# A nanobody against a TraR/DksA family regulator

A glutamate at the end of a target helix stood out in this site, where it accepted hydrogen bonds from two of the nanobody's tyrosines. Just beyond it ran a loop bearing a pair of cysteines. The target was a TraR/DksA family transcriptional regulator from the Telluria group.

Target sequence: MNGLETQQWETLQERLRQDYAGLLAQLADETLHTAALRRPLPHETQASPSDNASQRSFEAQQMEAAAHTLQQLQSVRHALTKFAEASYGLCESCGDHIGYSRLNARPDARLCIDCQTRAELHGRPQPA

Starting nanobody (VHH): EVQLVESGGGLVQAGGSLRLSCVASGIISSRALMAWYRQPPGNERDWVATIRKDWTNYADSVKGRFTVSRDNAKNTLYLQMNSLEPEDTATYYCWDYLREIWGQGTLVTVSS

Structure prediction before any mutation:
Amino acid sequence: MNGLETQQWETLQERLRQDYAGLLAQLADETLHTAALRRPLPHETQASPSDNASQRSFEAQQMEAAAHTLQQLQSVRHALTKFAEASYGLCESCGDHIGYSRLNARPDARLCIDCQTRAELHGRPQPA
Amino acid sequence: EVQLVESGGGLVQAGGSLRLSCVASGIISSRALMAWYRQPPGNERDWVATIRKDWTNYADSVKGRFTVSRDNAKNTLYLQMNSLEPEDTATYYCWDYLREIWGQGTLVTVSS
Repeated sequence: MNGLETQQWETLQERLRQDYAGLLAQLADETLHTAALRRPLPHETQASPSDNASQRSFEAQQMEAAAHTLQQLQSVRHALTKFAEASYGLCESCGDHIGYSRLNARPDARLCIDCQTRAELHGRPQPA
Repeated sequence: EVQLVESGGGLVQAGGSLRLSCVASGIISSRALMAWYRQPPGNERDWVATIRKDWTNYADSVKGRFTVSRDNAKNTLYLQMNSLEPEDTATYYCWDYLREIWGQGTLVTVSS
């Protein structure tokens, strides 16, 4: 299917399913961790400005981590959707086979190496 | 900046034919991966066909009845639908995989 042997197809799909589950767990942990940090500390009647600034800096870093995890999750979900549509493994820009070597290294790749290189040289927004 | 506009839908009797068009308002490569989807009333969007270069993949339910083609000079994707059945009733959308954009859809109603 699309330049992939049946076993390659099934293995890549299973890897992406596992990646998706792991990313969901990671996102849940990152968002739960952030929610816990927003609760007032016990016995605090007045927090110092330094303590609040440090907490807000940590919360900002956690929000950036969650945003990054969400981007990865969306990329993996996009790849998984293509299995049901029989389009997984096709370059979205030129329709050529992406190839097993590239997909084995990056299962959520959307472009063949040639189109990926062209997009990077021309500065256009790049899919995952 | 690229928009997709579907047209050609309407009411047709079972056994009839329709040809849908999807016109892109911006530049899309003649080799870009594109698709047709459909959404039956009250149901989720279903994949119909994907076109690439010299190959087209079709959903089993439409194989032999539907044909996707491209007119690069007009920046247009076509869906020729033959031997239509009531189960083909849906809003039809074209899809650009790279840009992840849908058209607004065109309604096809197949009466028995």

All structures and binding outcomes here were predicted by computation, and none was measured. Residues were numbered sequentially along each chain, without an antibody numbering scheme. Every mutation was made in the nanobody, on the best design so far, called the template.

## CDR2 and CDR3 on either side of the site

The first design carried R52G in CDR2. Arg52 had packed against target Leu90 and Gly95 and hydrogen-bonded to the Gly95 backbone. When R52G was introduced, the predicted complex was tighter, and this design became the template. Glycine made no steady contact, but the nanobody's Trp55 gained a hydrogen bond to target Asn2. Removing the long side chain may have let CDR2 settle more comfortably.

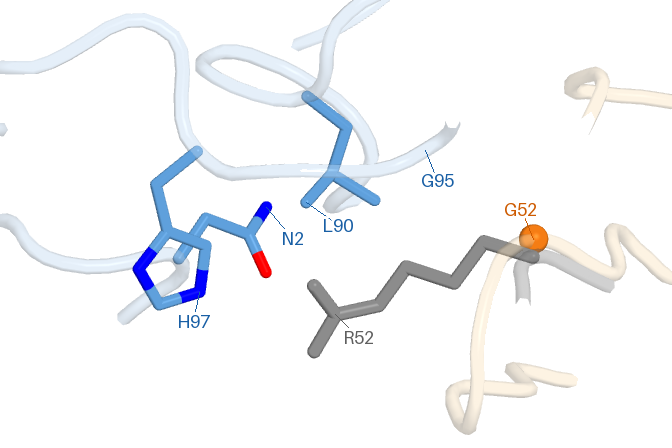
R52G near target Asn2, Leu90, Gly95 and His97, with the old side chain in gray, the new one in orange and target residues in blue. Each close-up shows one of several predicted models, with close polar atoms joined by dashes; the discussion ignores those that don't recur across predictions.

N57V replaced a CDR2 asparagine that hydrogen-bonded to the backbone of target Glu85. Predicted binding under N57V was impaired, and the template was kept. Valine packed on target Ala86 without that bond, and Trp55 lost its bond to Asn2. A side chain branched so near the backbone may have fitted poorly.

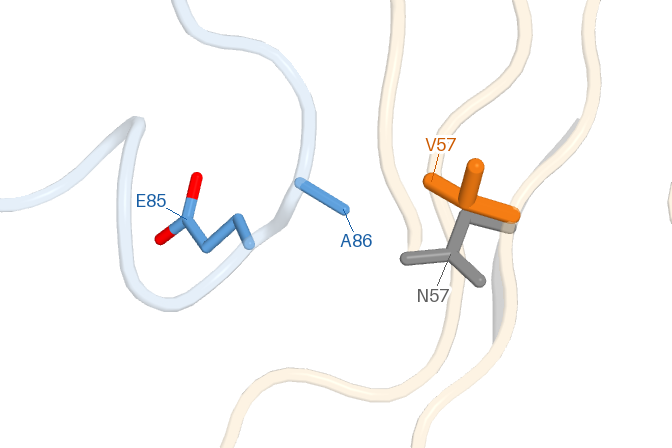
N57V beside target Glu85 and Ala86.

In CDR3, L98R replaced a leucine resting on target Glu92 and Ser93. On this prediction, the mutation made binding no different, and it was not retained. Arginine packed on target Glu92 and Leu111, and its backbone bonded to Glu92 and Arg110. It also brought a positive charge close to target Arg110, which may have offset those contacts.

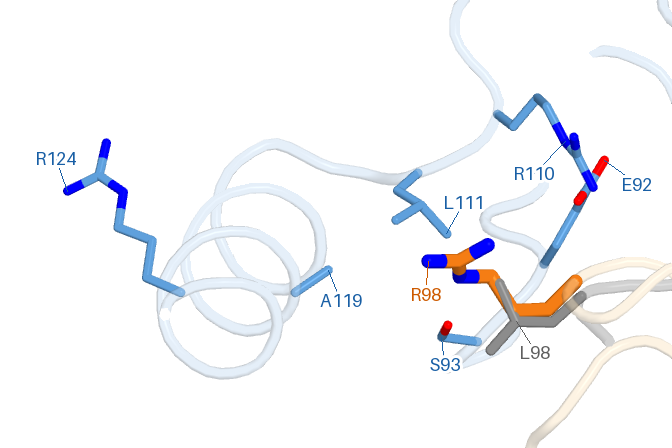
L98R among target Glu92, Ser93, Arg110, Leu111, Ala119 and Arg124.

## Around target Glu85 and Glu92

A32P altered a CDR1 alanine that only grazed target Glu92 and Ser93. With A32P in place, the template was matched as a predicted binder and stayed in use. Proline lay just as lightly on the same residues, while the nanobody's Arg31 lost its packing on target Cys94. The loop apparently accommodated a rigid residue here.

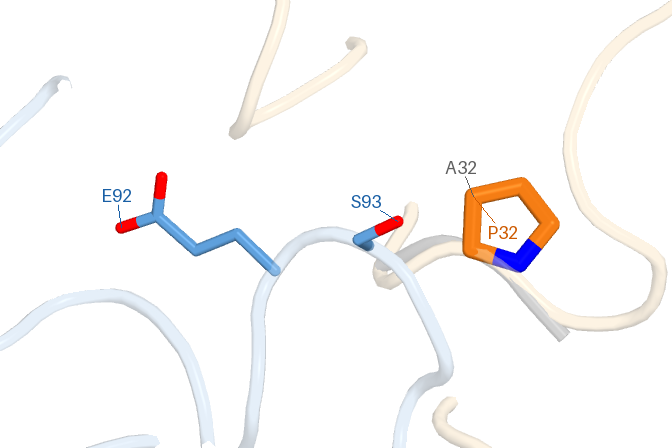
A32P beside target Glu92 and Ser93.

N57L and L98H came together, replacing the asparagine bonded to the target's Glu85 backbone and the leucine on Glu92 and Ser93. The computed verdict for binding was severe impairment, and both were discarded. No reliable complex emerged, so there were no new contacts to inspect. Both ends of the interface had changed, and neither mutation could be blamed alone.

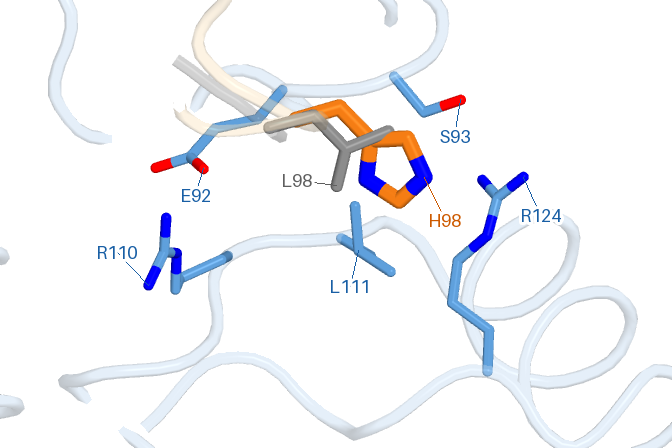
L98H with target Glu92, Ser93, Arg110, Leu111 and Arg124.

N57D exchanged the amide that bonded to the target's Glu85 backbone for a carboxylate. Grafting it onto the template greatly loosened the predicted grip, and it was dropped. The nanobody could not be placed with confidence. Aspartate is almost the same shape as asparagine, so the likely problem was a negative charge, with no hydrogen to donate, beside the acidic Glu85.

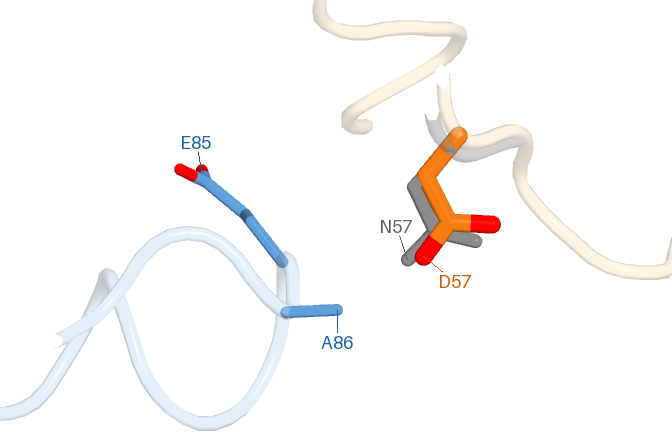
N57D beside target Glu85 and Ala86.

L33I changed a CDR1 leucine that packed on target Leu90 and Glu92 and shared a backbone hydrogen bond with Glu92. When it was introduced, the predicted complex was far weaker, and leucine stayed. No dependable pose was found. Isoleucine matches leucine in size and hydrophobicity but branches nearer the backbone, which suggested a close requirement for shape.

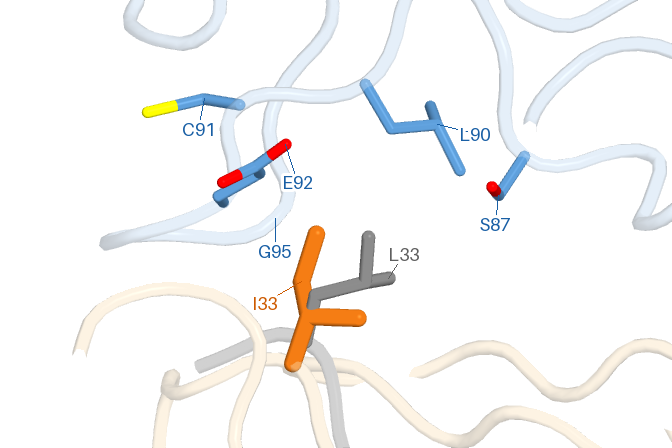
L33I among target Ser87, Leu90, Cys91, Glu92 and Gly95.

The next design combined A32E and Y97Q. Ala32 had only brushed the target, whereas Tyr97 in CDR3 had packed on target Lys82 and Glu92, hydrogen-bonded to Glu85 and bonded through its backbone to Arg110. Predicted binding under the pair was greatly impaired, and neither was kept. The binding mode became uncertain. An added acid near target Glu92, the loss of the aromatic ring, or both could have been responsible.

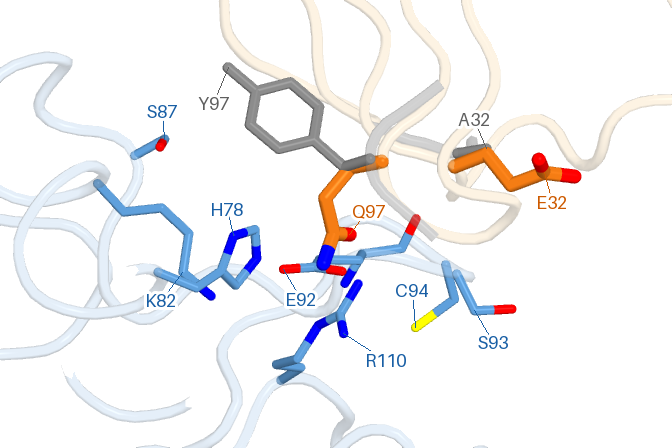
Y97Q and A32E laid onto the template's pose, with target His78, Lys82, Ser87, Glu92, Ser93, Cys94 and Arg110.

L33Q put a polar amide in place of the leucine lying on target Leu90 and Glu92. On this prediction, binding became much weaker, and the template stood. Again there was no trustworthy pose. Glutamine probably could not reproduce leucine's close hydrophobic fit, consistent with the isoleucine result.

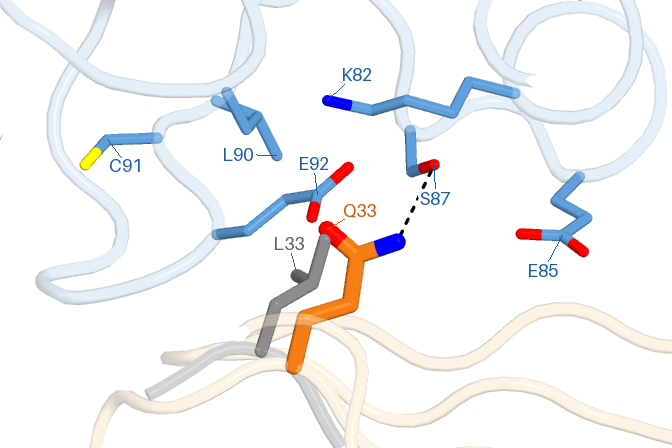
L33Q among target Lys82, Glu85, Ser87, Leu90, Cys91 and Glu92.

## CDR1 and its neighbors along the cysteine loop

S29D changed a CDR1 serine that scarcely reached target Ser93. With S29D, the design was level with the template as a predicted binder and did not replace it. Aspartate made the same faint contact, suggesting that the position was exposed enough to carry a charge freely.

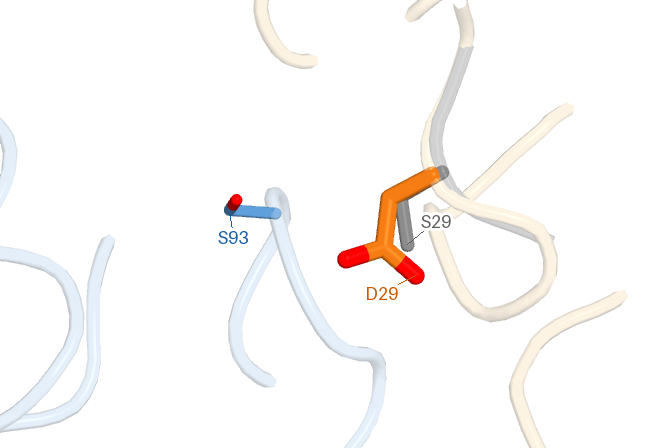
S29D near target Ser93.

N57P returned to the asparagine bonded to the target's Glu85 backbone. The computed verdict for binding was no real change, and asparagine was retained. Proline packed on target Ala86, and the nanobody's Trp55 lost its packing on target Leu90. Since proline also lacked the hydrogen bond, losing that bond could not by itself explain the valine result. The contacts did not show why the two differed.

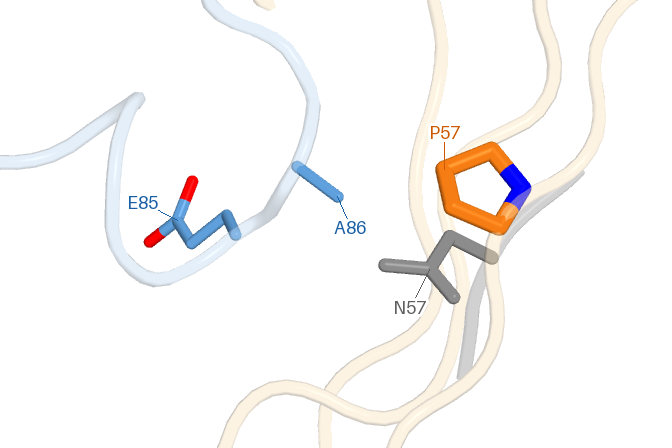
N57P beside target Glu85 and Ala86.

L33K and L98T replaced two leucines, the first on target Leu90 and Glu92, the second on Glu92 and Ser93. Grafting both onto the template sharply loosened its predicted grip, and they were set aside. No convincing complex formed in the model. The earlier changes at position 33 made lysine a suspect, but threonine's share was unknown.

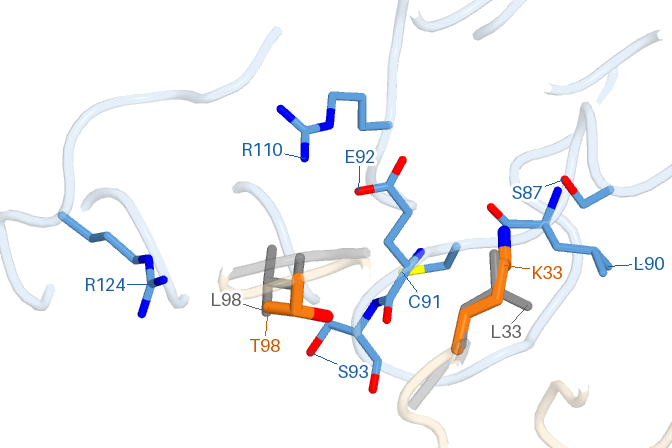
L33K and L98T laid onto the template's pose, with target Ser87, Leu90, Cys91, Glu92, Ser93, Arg110 and Arg124.

L33H and Y97S removed the leucine on target Leu90 and Glu92 along with the tyrosine spanning Lys82, Glu85 and Glu92. When they were introduced, the predicted complex was far weaker, and the template was unchanged. The pose was unresolved. Either mutation might have stripped away too much central packing.

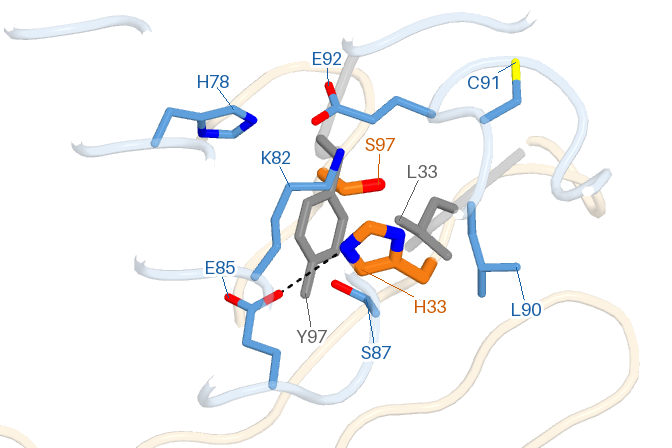
L33H and Y97S with target His78, Lys82, Glu85, Ser87, Leu90, Cys91 and Glu92.

S29H enlarged the serine at the fringe of target Ser93. Predicted binding under S29H was preserved, and the mutation was not carried forward. Histidine packed on target Ser93 and Cys94, but extra contact at this rim evidently counted for little.

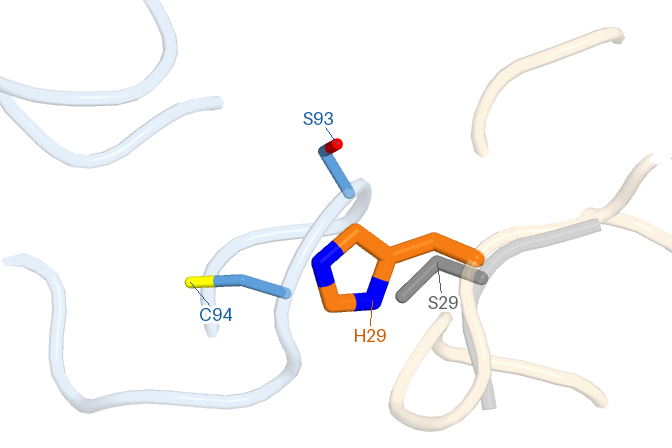
S29H beside target Ser93 and Cys94.

K53S shortened a CDR2 lysine that packed on target Gly95 and Asp96 and formed a salt bridge with Asp96. On this prediction, it made binding no different, and lysine stayed. Serine only skimmed target Cys94, Gly95 and Asp96, while the nanobody's Tyr97 and Glu100 gained packing on target Glu85 and Arg110, respectively. The salt bridge seemed dispensable, perhaps because water competed for both charges.

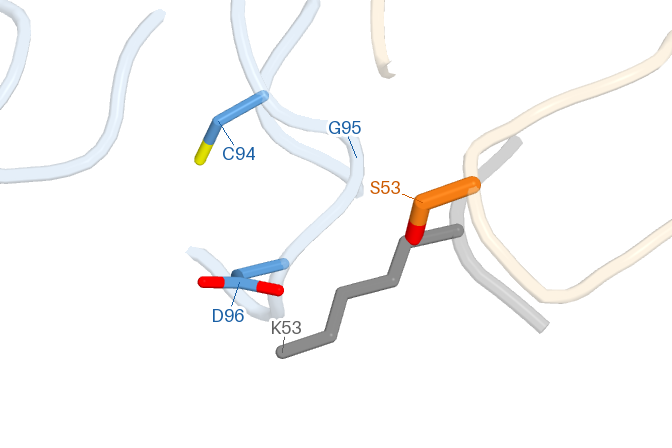
K53S near target Cys94, Gly95 and Asp96.

## From the target helix to the far end of the loop

R31K and Y97R were tested together. Arg31 in CDR1 had packed on target Cys94 and shared a backbone bond with Gly95. Tyr97 had packed on target Lys82 and Glu92 and bonded to Glu85 and Arg110. With this pair, the template was outperformed as a predicted binder, and the new design took its place.

Lys31 kept the Cys94 packing without the backbone bond. Arg97 packed on target His78, Lys82 and Glu92, hydrogen-bonded to Thr81 and formed a salt bridge with Glu85, although the Arg110 bond and the Trp55 bond to Asn2 were lost. A long cationic side chain plausibly suited the space between two target glutamates, but neither mutation was tested alone.

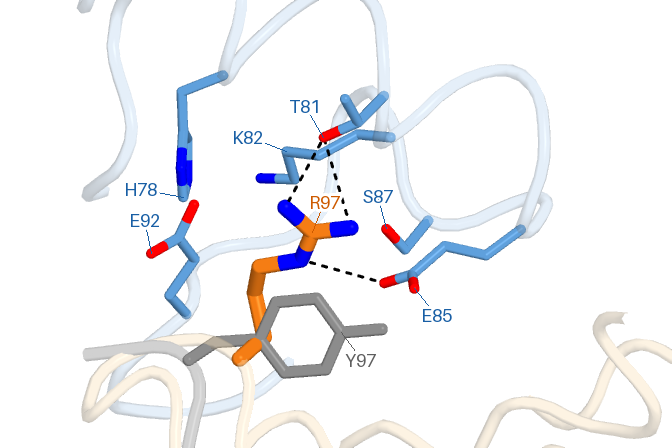
Y97R among target His78, Thr81, Lys82, Glu85, Ser87 and Glu92.

W55I replaced the CDR2 tryptophan packed on target Leu90. The computed verdict for binding was improvement, and this design became the template. Isoleucine packed on target His97, and the nanobody's Leu33 gained contact with target Cys91. Meanwhile Ser29 lost a bond to the target's Ser93 backbone, Lys31 left Cys94, and Glu100 lost its salt bridge with Arg110. The smaller side chain may have allowed a better central fit at the expense of the edges.

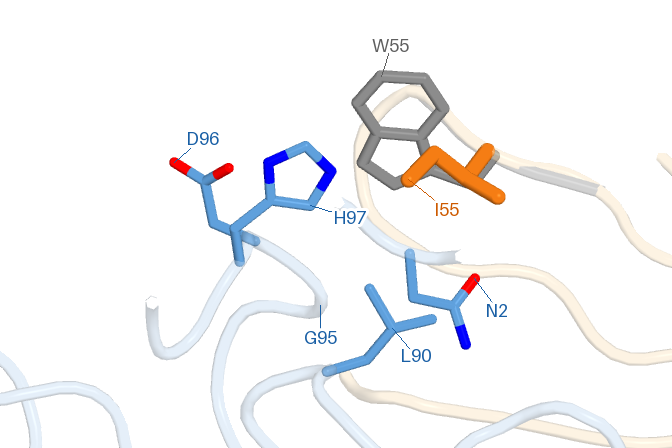
W55I among target Asn2, Leu90, Gly95, Asp96 and His97.

G52R restored arginine where glycine hardly met target Gly95. Grafting it onto the template loosened the predicted grip, so glycine remained. Arginine bonded to target Asn2 and packed on Leu90 and Gly95, and several outer contacts returned. However, Leu33 lost target Cys91, Thr50 lost Ser87, and Lys53 lost its backbone bond to Gly95. As in the first design, arginine's bulk seemed to hinder the seating of its neighbors.

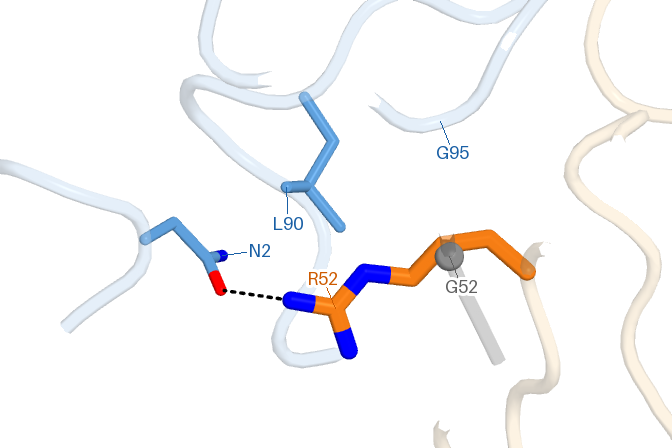
G52R near target Asn2, Leu90 and Gly95.

K53R changed the lysine that packed on target Gly95 and Asp96, with a backbone bond to the former and a salt bridge to the latter. When it was introduced, the predicted complex was no different, and the template was kept. Arginine reproduced all those contacts, and CDR1 regained some with target Ser93, Cys94 and Gly95. Together with the serine result, this suggested a permissive position.

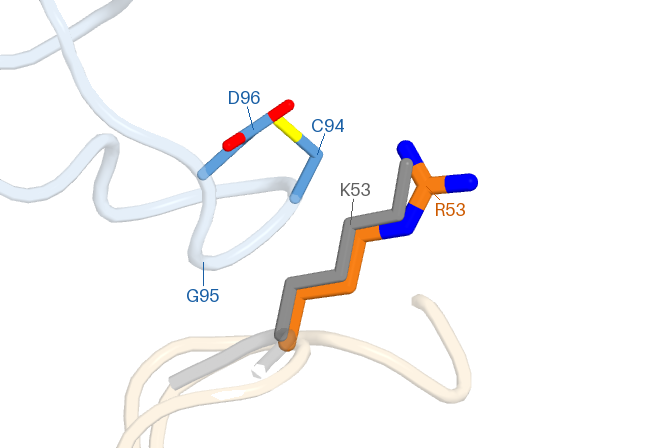
K53R beside target Cys94, Gly95 and Asp96.

## What this target wants from a binder

The best design carried R31K, R52G, W55I and Y97R. It was predicted to bind far better than the starting nanobody, with a confidently modelled interface.

Best design: EVQLVESGGGLVQAGGSLRLSCVASGIISSKALMAWYRQPPGNERDWVATIGKDITNYADSVKGRFTVSRDNAKNTLYLQMNSLEPEDTATYYCWDRLREIWGQGTLVTVSS

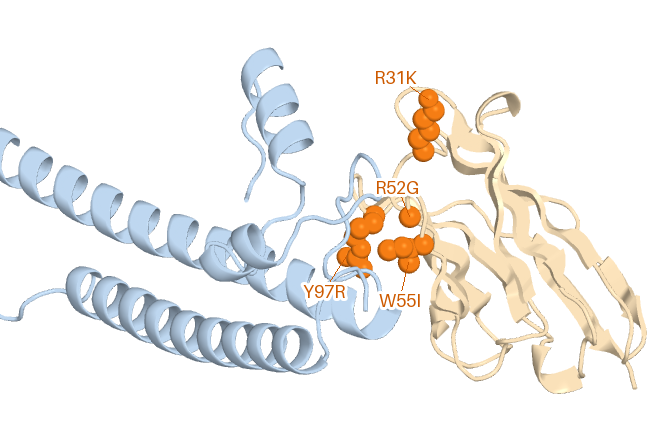
The final complex, with the target in pale blue, the nanobody in pale orange and side chains that differ from the start as orange spheres.

The predictions favored an interface built around two target glutamates. At Glu92, the nanobody's Leu33 made a backbone bond while also packing on target Ser87, Leu90 and Cys91, and every design that replaced it fared far worse. Target Glu85 was met by Tyr37, by framework Trp47 and CDR2 Thr50 along its backbone, and by Arg97. Position 97 did well with a long hydrogen-bond donor, either tyrosine or, alongside Lys31, arginine. Glutamine and serine there appeared only in poorly performing pairs.

In CDR2, the predictions favored less bulk, with glycine at 52 and isoleucine at 55, against target His97. Position 57 accepted asparagine or proline, and position 98 leucine or arginine. Positions 29, 32 and 53 tolerated the single mutations tried, without predicted gain. The changes to avoid were replacing Leu33, restoring Arg52, and placing valine or especially aspartate at 57. Overall, a close central fit appeared to matter more than additional contacts at the rim.